# Minibinder variants against a Pectinatus HPr family phosphocarrier protein

Target, the HPr family phosphocarrier protein from Pectinatus: MITRRMTIENPLGLHAAYAARLAAFARKSGSSIFLRKKGKKLARAADMVAVLGMLVRAGDELEILVDGLDEIEDMQKFMELIISLDR

Starting binder: SSALEEKLEDPDAFIDENGDVNYDIYIALMQRAAEGNIDVDIVERKVDKAIESGSREAIVLALNIAAVGLEYATDEEDIEALERFKERAERALA

Predicted complex (target, then binder):
């Protein structure tokens, strides 16, 4: 299991359209992908409702946890997806 | 508890008179939308209240409810209504 951190810069935060794309990626991944905001419980990235319930806003640091045989590659692809959506 | 379900239909429970969001109501509405058990008239009222409040956070959260509703809706009239509510919220954020 590996962990990375990034700051969300989208002015609307991690809203529904972005959460849907992240959930789709996570469902197809061979790795388990989790998201956490400081002081909160882990949310499965594949669970769009849980992710939207995190209330991730612009400026928030998002912790990403990936666990699997291909976790390094899956982490890289997932972060690239977030960066592409965060604009 | 039925107390939370009663609040789901209360027109003022989601966003209070100060424009503050009740996050327990938000989470509950999201869960009902994901179960396919949300009334689109309730979603419309929540979207309209958020827009009237002028709070960008409230509008984003109402948009999230509508978007989850769209993900799980199967009735064509509900889909069309939710798409209109989603567009209205998106325009208000633009």
């Amino acid at each position: 299991m590996i962990t990375r951190r990034m700051t969300i810069e989208n002015p609307l935060g991690l809203h529904a359209a972005y959460a849907a794309r992240l959930a789709a990626f996570a469902r197809k991944s061979g790795s388990s992908i989790f998201l956490r905001k400081k002081g909160k419980k882990l949310a499965r990235a594949a669970d769009m409702v849980a992710v939207l319930g995190m209330l991730v806003r612009a400026g928030d640091e998002l912790e990403i946890l990936v666990d699997g045989l291909d976790e390094i590659e899956d982490m890289q692809k997932f972060m690239e997806l977030i960066i592409s959506l965060d604009r | 508890s039925s107390a939370l379900e009663e609040k789901l239909e209360d027109p003022d429970a989601f966003i209070d008179e100060n424009g503050d969001v009740n996050y327990d109501i938000y989470i509950a509405l999201m869960q009902r939308a994901a179960e396919g058990n949300i009334d689109v008239d309730i979603v419309e009222r929540k979207v309209d209240k958020a827009i009237e409040s002028g709070s960008r956070e409230a509008i984003v959260l109402a948009l999230n409810i509508a978007a989850v509703g769209l993900e799980y809706a199967t009735d064509e009239e509900d889909i069309e209504a939710l798409e209109r509510f989603k567009e209205r919220a998106e325009r208000a954020l633009a």

All structures here are computer models, and all binding effects are predicted from them rather than measured.

## 1. N64→Y

The predicted affinity conferred by N64→Y trails far behind that of the parent, here the starting binder. In the parent, N64 on helix 4 hydrogen-bonds to the backbone of target A16 and rests against target A16 and L52. The mutant has no reliable docked model. A tyrosine ring is probably too large for a spot that suits a small amide.

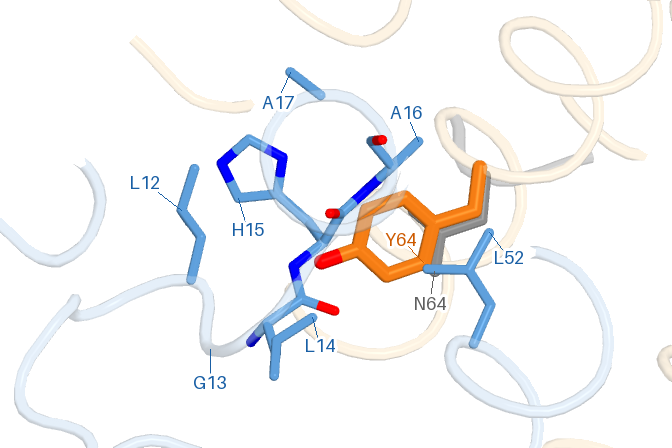
N64→Y overlaid on the parent's pose near target H15, A16 and L52, with the old side chain gray, the new one orange and target residues blue. These views use one predicted model apiece and draw its polar contacts as dashes; the description keeps to bonds found in a majority of the models.

## 2. A67→G

Once A67→G is introduced, the modelled interaction strengthens greatly. On helix 4, alanine only grazes target A16, while glycine grazes both A16 and M48. Binder E71 also comes to rest against target M48. Removing the methyl group may let the helix settle closer to the target. This mutant becomes the parent.

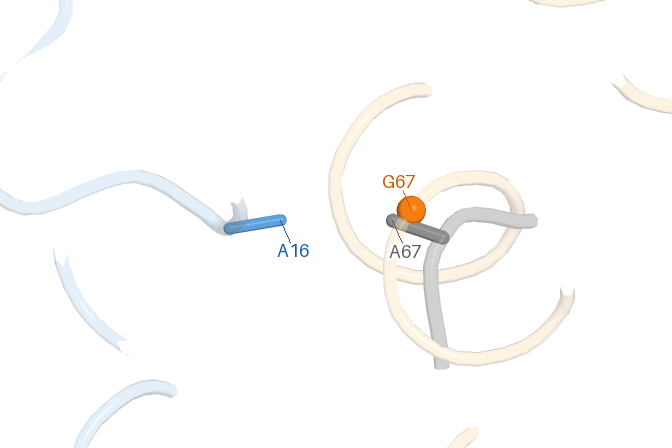
A67→G beside target A16.

## 3. E71→P

The predicted verdict on E71→P is a severely impaired binder. The helix 4 glutamate lies against target M48, whereas proline makes no lasting contact. Binder N64 and L93 pick up target H15 and L12, respectively, but binder Y26 loses its hydrogen bond to the backbone of target L52. Proline lacks a backbone NH and may distort the helix.

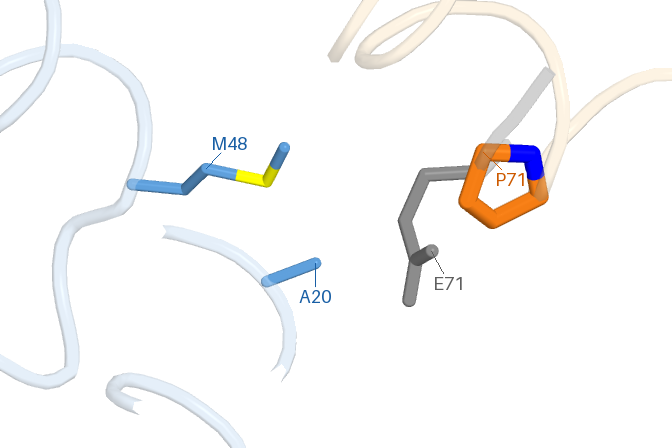
E71→P near target A20 and M48.

## 4. A28→G

A28→G gives a better binder in the prediction. Neither residue at this helix 2 position stays in contact with the target. However, binder Y23 now leans on target G53 and hydrogen-bonds to its backbone, so the benefit may come from a small adjustment of helix 2. The swap is carried forward.

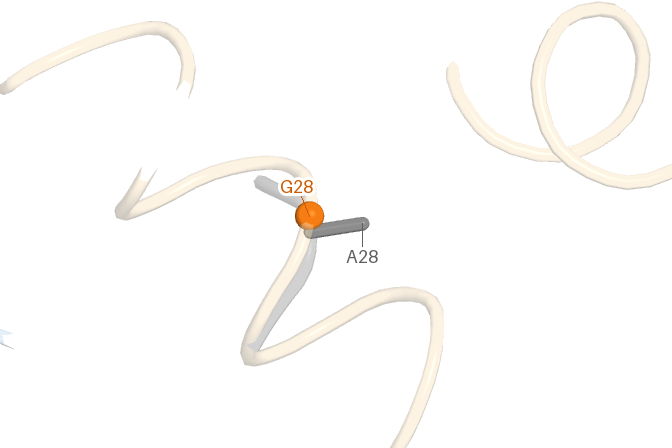
A28→G, with no target residue close enough to draw.

## 5. V68→M

Put simply, V68→M is expected to make the binder stick less tightly. On helix 4, valine sits against target M48. Methionine keeps that contact and reaches target V49, while binder E71 adds target A20. The extra reach does not pay, perhaps because a long, flexible chain fits less snugly than compact valine.

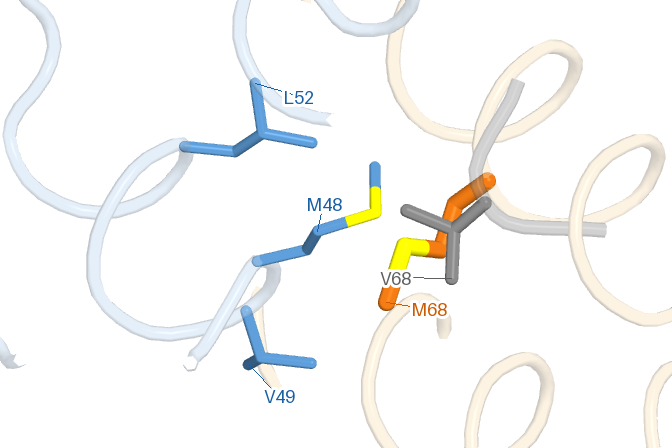
V68→M among target M48, V49 and L52.

## 6. Y26→F

The computed affinity with Y26→F falls far below the parent's. This helix 2 tyrosine hydrogen-bonds to the backbone of target L52 and lies against target L52 and L55. Phenylalanine keeps only L55, and binder Y23 loses both its packing and its hydrogen bond at target G53. Since the swap removes only a hydroxyl, that group appears to anchor this stretch of helix.

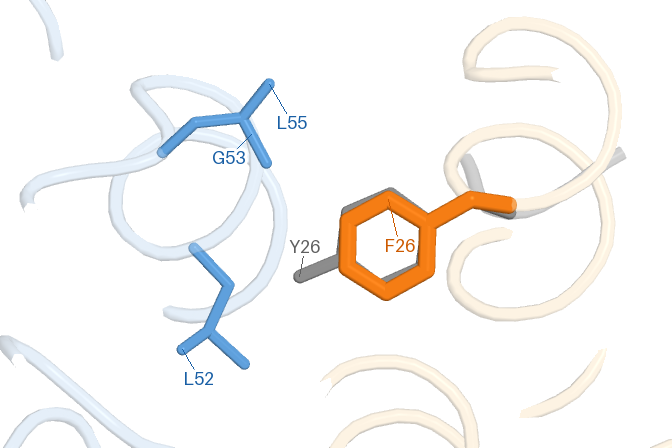
Y26→F beside target L52, G53 and L55.

## 7. G67→W

With G67→W, the predicted interaction weakens sharply. Where glycine skims target A16 and M48, tryptophan presses on A16, A17, A20 and M48. Binder V60 and L93 gain target L12. On helix 2, binder Y23 trades target G53 for a hydrogen bond to target R57, and binder Y26 stops packing against target L52. The large ring probably props the binder out of its preferred position.

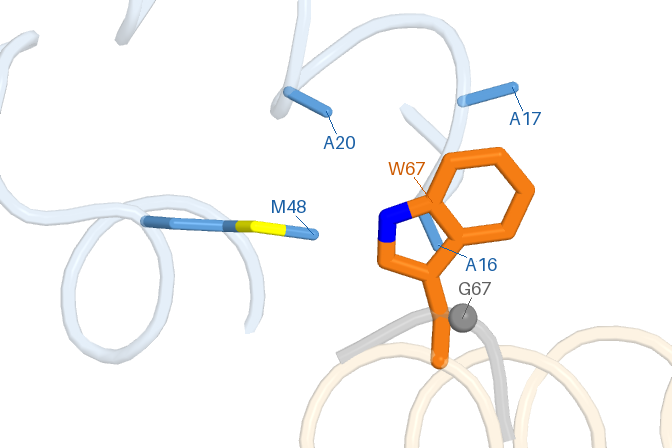
G67→W against target A16, A17, A20 and M48.

## 8. M30→L

The M30→L mutant is modelled as an impaired binder. Both residues at this helix 2 position nestle against target V49 and L52, and binder E71 gains target A20. The contacts do not explain the loss, though unbranched methionine may follow this hydrophobic surface more closely.

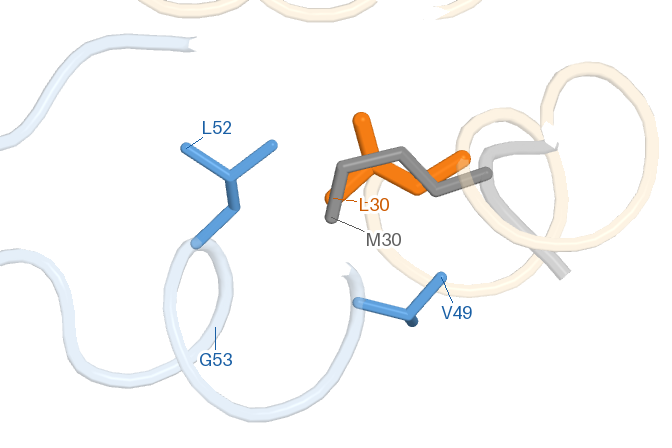
M30→L near target V49, L52 and G53.

## 9. Y26→I

Y26→I yields a much worse binder by prediction, with no dependable placement on the target. Isoleucine has neither the ring that covers target L52 and L55 nor the hydroxyl that reaches the L52 backbone. As with phenylalanine, hydrophobicity alone seems insufficient here.

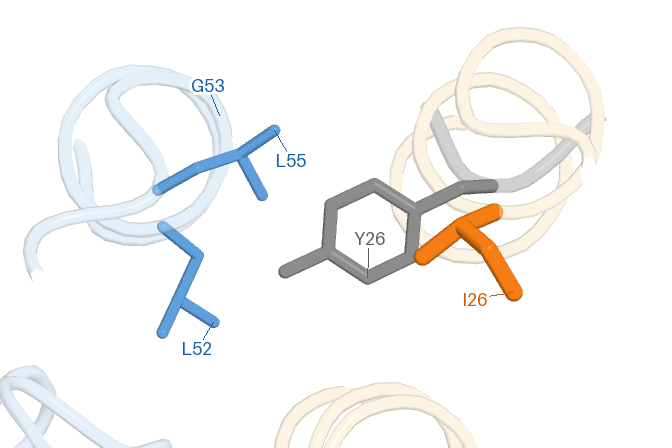
Y26→I with target L52, G53 and L55.

## 10. V68→A

V68→A is predicted to make the binder stick far less tightly. The mutant does not settle into a trustworthy complex, so its contacts cannot be read. Alanine is probably too short to replace valine against target M48. Together with the methionine result, this suggests a narrow size preference.

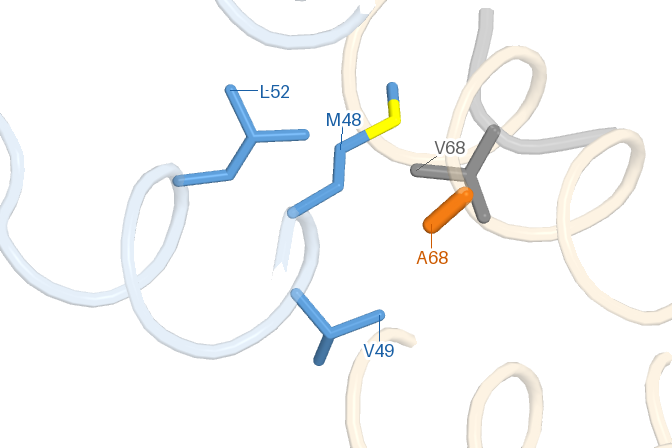
V68→A near target M48, V49 and L52.

## 11. L61→F

The expected affinity with L61→F trails that of the parent. Leucine and phenylalanine both meet target L55 from helix 4, and binder L93 gains target L12. No lost contact accounts for the result, but a rigid, flat ring may fit against L55 less well than leucine does.

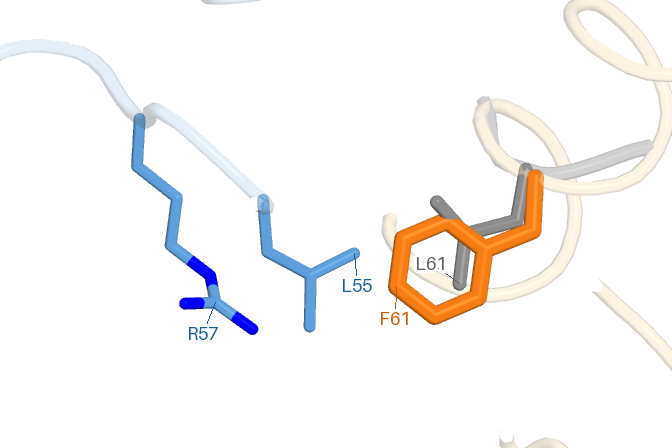
L61→F beside target L55 and R57.

## 12. N64→R

Once N64→R is introduced, the computed interaction weakens drastically, and the binder's placement becomes uncertain. Arginine can donate hydrogen bonds, but it is charged and much longer than asparagine. Like tyrosine, it probably cannot fit between target A16 and L52 while preserving the bond to the A16 backbone.

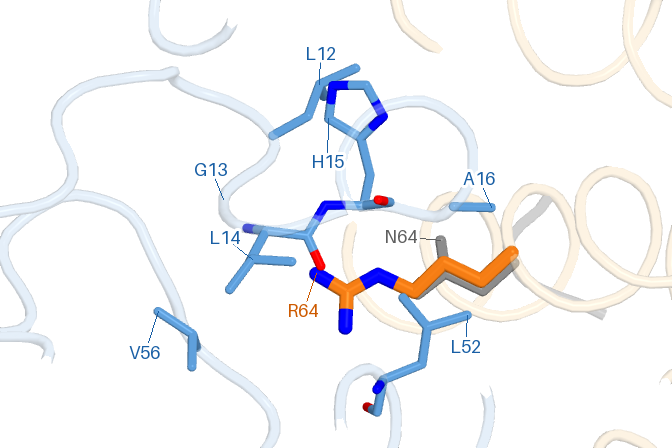
N64→R overlaid on the parent's pose near target L12, H15, A16 and L52.

## 13. A33→Q and Y72→F

For the mutant with A33→Q and Y72→F, the predicted verdict is an improved binder. Position 33, on helix 2, has no persistent target contact before or after. On helix 4, Y72 hydrogen-bonds to target R27, whereas F72 gives up that bond and brushes target M48. The bond is evidently dispensable in this pair, but neither swap can be credited separately. Both enter the parent.

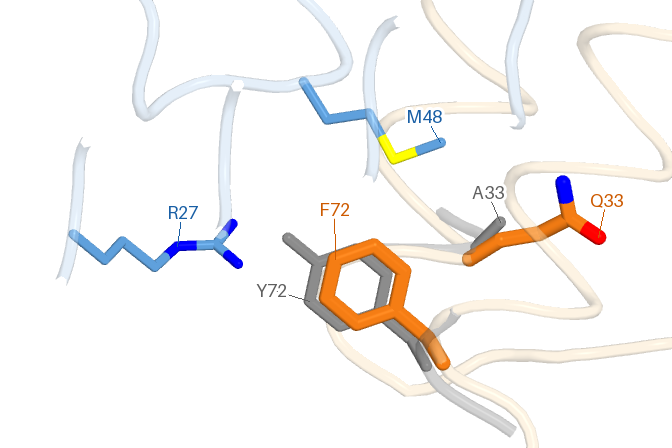
Y72→F and A33→Q, shown with target R27 and M48.

## 14. E80→A

E80→A brings essentially no change in predicted binding. Neither glutamate nor alanine at this helix 5 position holds a target contact, so removing the charge presumably matters little to the interface. The parent keeps E80.

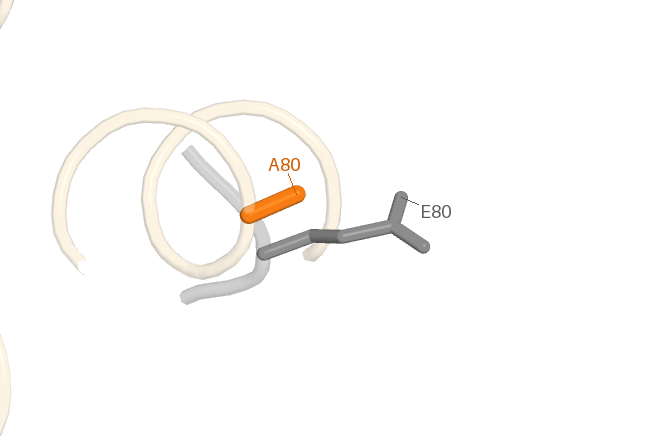
E80→A, with no target residue within drawing range.

## 15. M30→L in the updated parent

M30→L is again expected to loosen the binder's hold, now with Q33 and F72 present. Leucine meets target V49 and L52 just as methionine does, leaving the loss unexplained by contacts. The same result in both backgrounds supports a preference for methionine's shape.

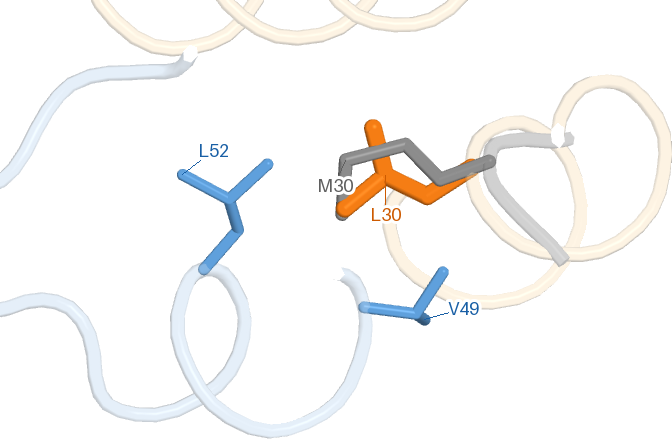
M30→L against target V49 and L52.

## 16. N64→D and G67→V

The modelled affinity conferred by N64→D and G67→V lies far below the parent's. Aspartate keeps the hydrogen bond to the target A16 backbone but packs against target H15 and A16 instead of L52. Valine presses on target A16, which glycine only skims.

On helix 2, binder Y23 leaves target G53 to bond with target R57, binder I27 takes up G53, and binder Y26 loses its bond to the target L52 backbone. The Y23 shift resembles that with G67→W, suggesting crowding at position 67, but the new charge at 64 may also contribute.

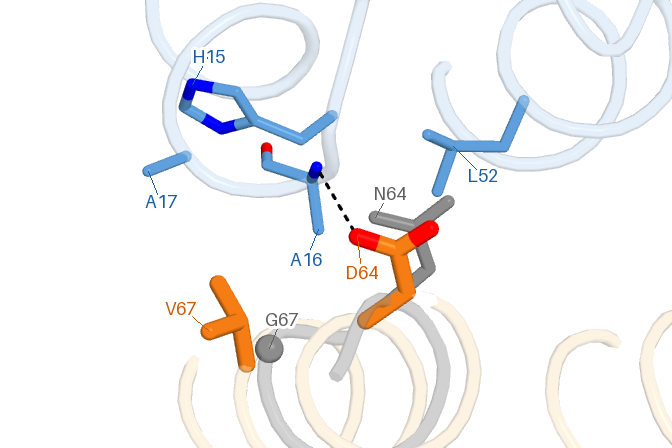
N64→D and G67→V near target H15, A16, A17 and L52.

## 17. V68→Y

With V68→Y, the predicted interaction becomes much weaker, and no credible bound arrangement emerges. Tyrosine likely overfills the space that valine occupies against target M48. Both smaller and larger replacements have now fared worse than valine.

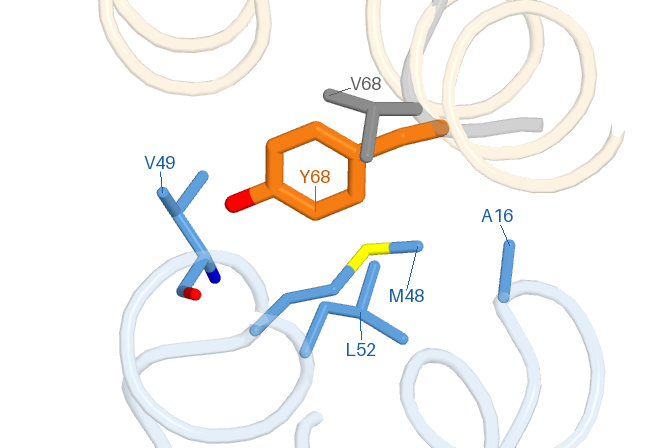
V68→Y overlaid on the parent's pose near target A16, M48, V49 and L52.

## 18. L63→V and V68→Y

Combining L63→V with V68→Y gives a severely impaired binder in the computation, again without a reliable complex. In the parent, L63 on helix 4 has no stable target contact, while V68 meets target M48. V68→Y alone already causes a large loss, so L63→V offers no rescue and its own effect remains unknown.

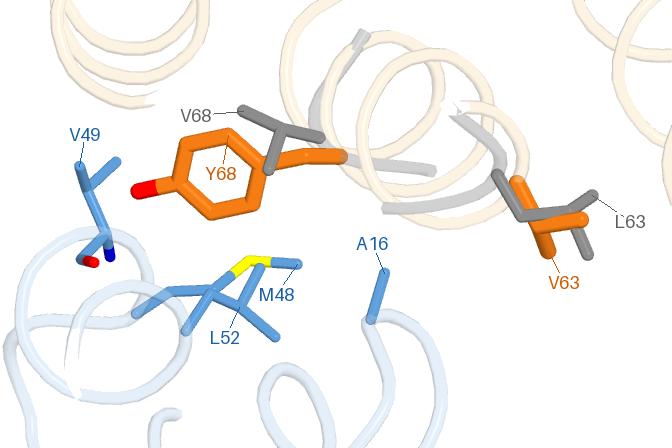
V68→Y and L63→V overlaid on the parent's pose, with target A16, M48, V49 and L52.

## 19. K86→Y

K86→Y makes a better predicted binder. The helix 5 lysine has no sustained contact, while tyrosine lightly touches target H15, A16 and A17. Binder L63 now rests against target H15, and binder N64 gains packing against target H15 and A16. The ring may help close this edge of the interface around the N64 hydrogen bond. The swap is kept.

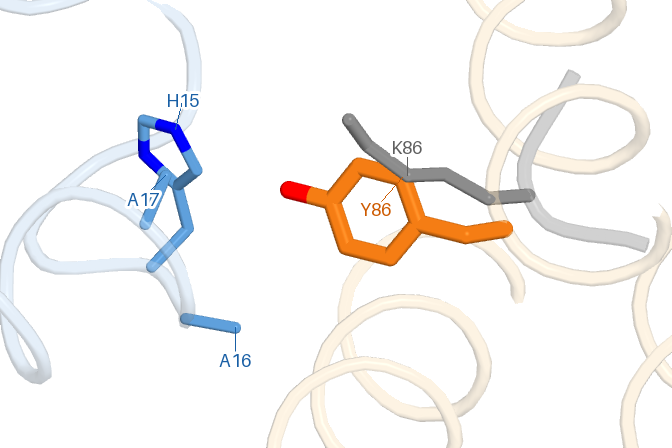
K86→Y beside target H15, A16 and A17.

## The final design and what the target wants

The best design is mutant 19, which carries A28→G, A33→Q, A67→G, Y72→F and K86→Y. It is predicted to bind far better than the starting binder, and its interface is modelled with confidence.

Final binder: SSALEEKLEDPDAFIDENGDVNYDIYIGLMQRQAEGNIDVDIVERKVDKAIESGSREAIVLALNIAGVGLEFATDEEDIEALERFYERAERALA

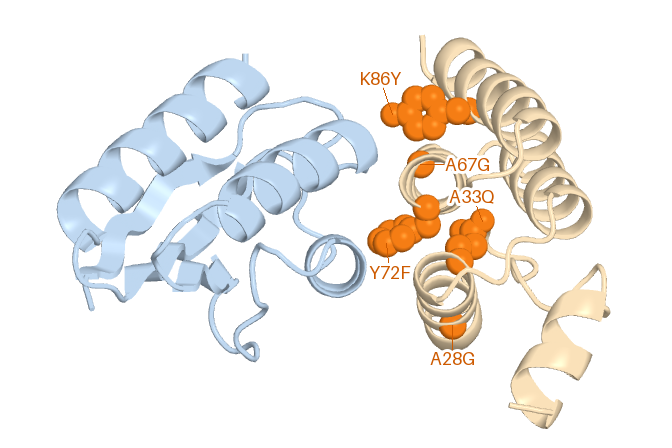
The final complex, with the target pale blue, the binder pale orange and side chains that differ from the start as orange spheres.

The predictions favor close hydrophobic packing over target M48, V49, L52 and L55, secured by hydrogen bonds to the target backbone. On binder helix 2, position 26 needs tyrosine, whose hydroxyl reaches the backbone of target L52. Binder Y23 bonds to target G53, and methionine is preferred to leucine at position 30.

On binder helix 4, the predictions favor compact residues: asparagine at 64 to bond with target A16, glycine at 67, valine at 68 against target M48, and leucine at 61 against target L55. Around this core, binder E57 forms a salt bridge with target R57, while binder L63, E71 and L93 meet target H15, M48 and L12, respectively. The first three of these positions remain largely unexplored or, for E71, tested only with proline, and L93 is untested. Tyrosine at binder position 86 helps at the edge, as do glycine at 28 and the Q33/F72 pair, despite little direct contact.

The predictions argue against bulk at binder positions 64, 67 and 68, shrinking 68 to alanine, removing the Y26 hydroxyl and placing proline at 71. Added contacts appear to help only when the close fit and the backbone hydrogen bonds survive.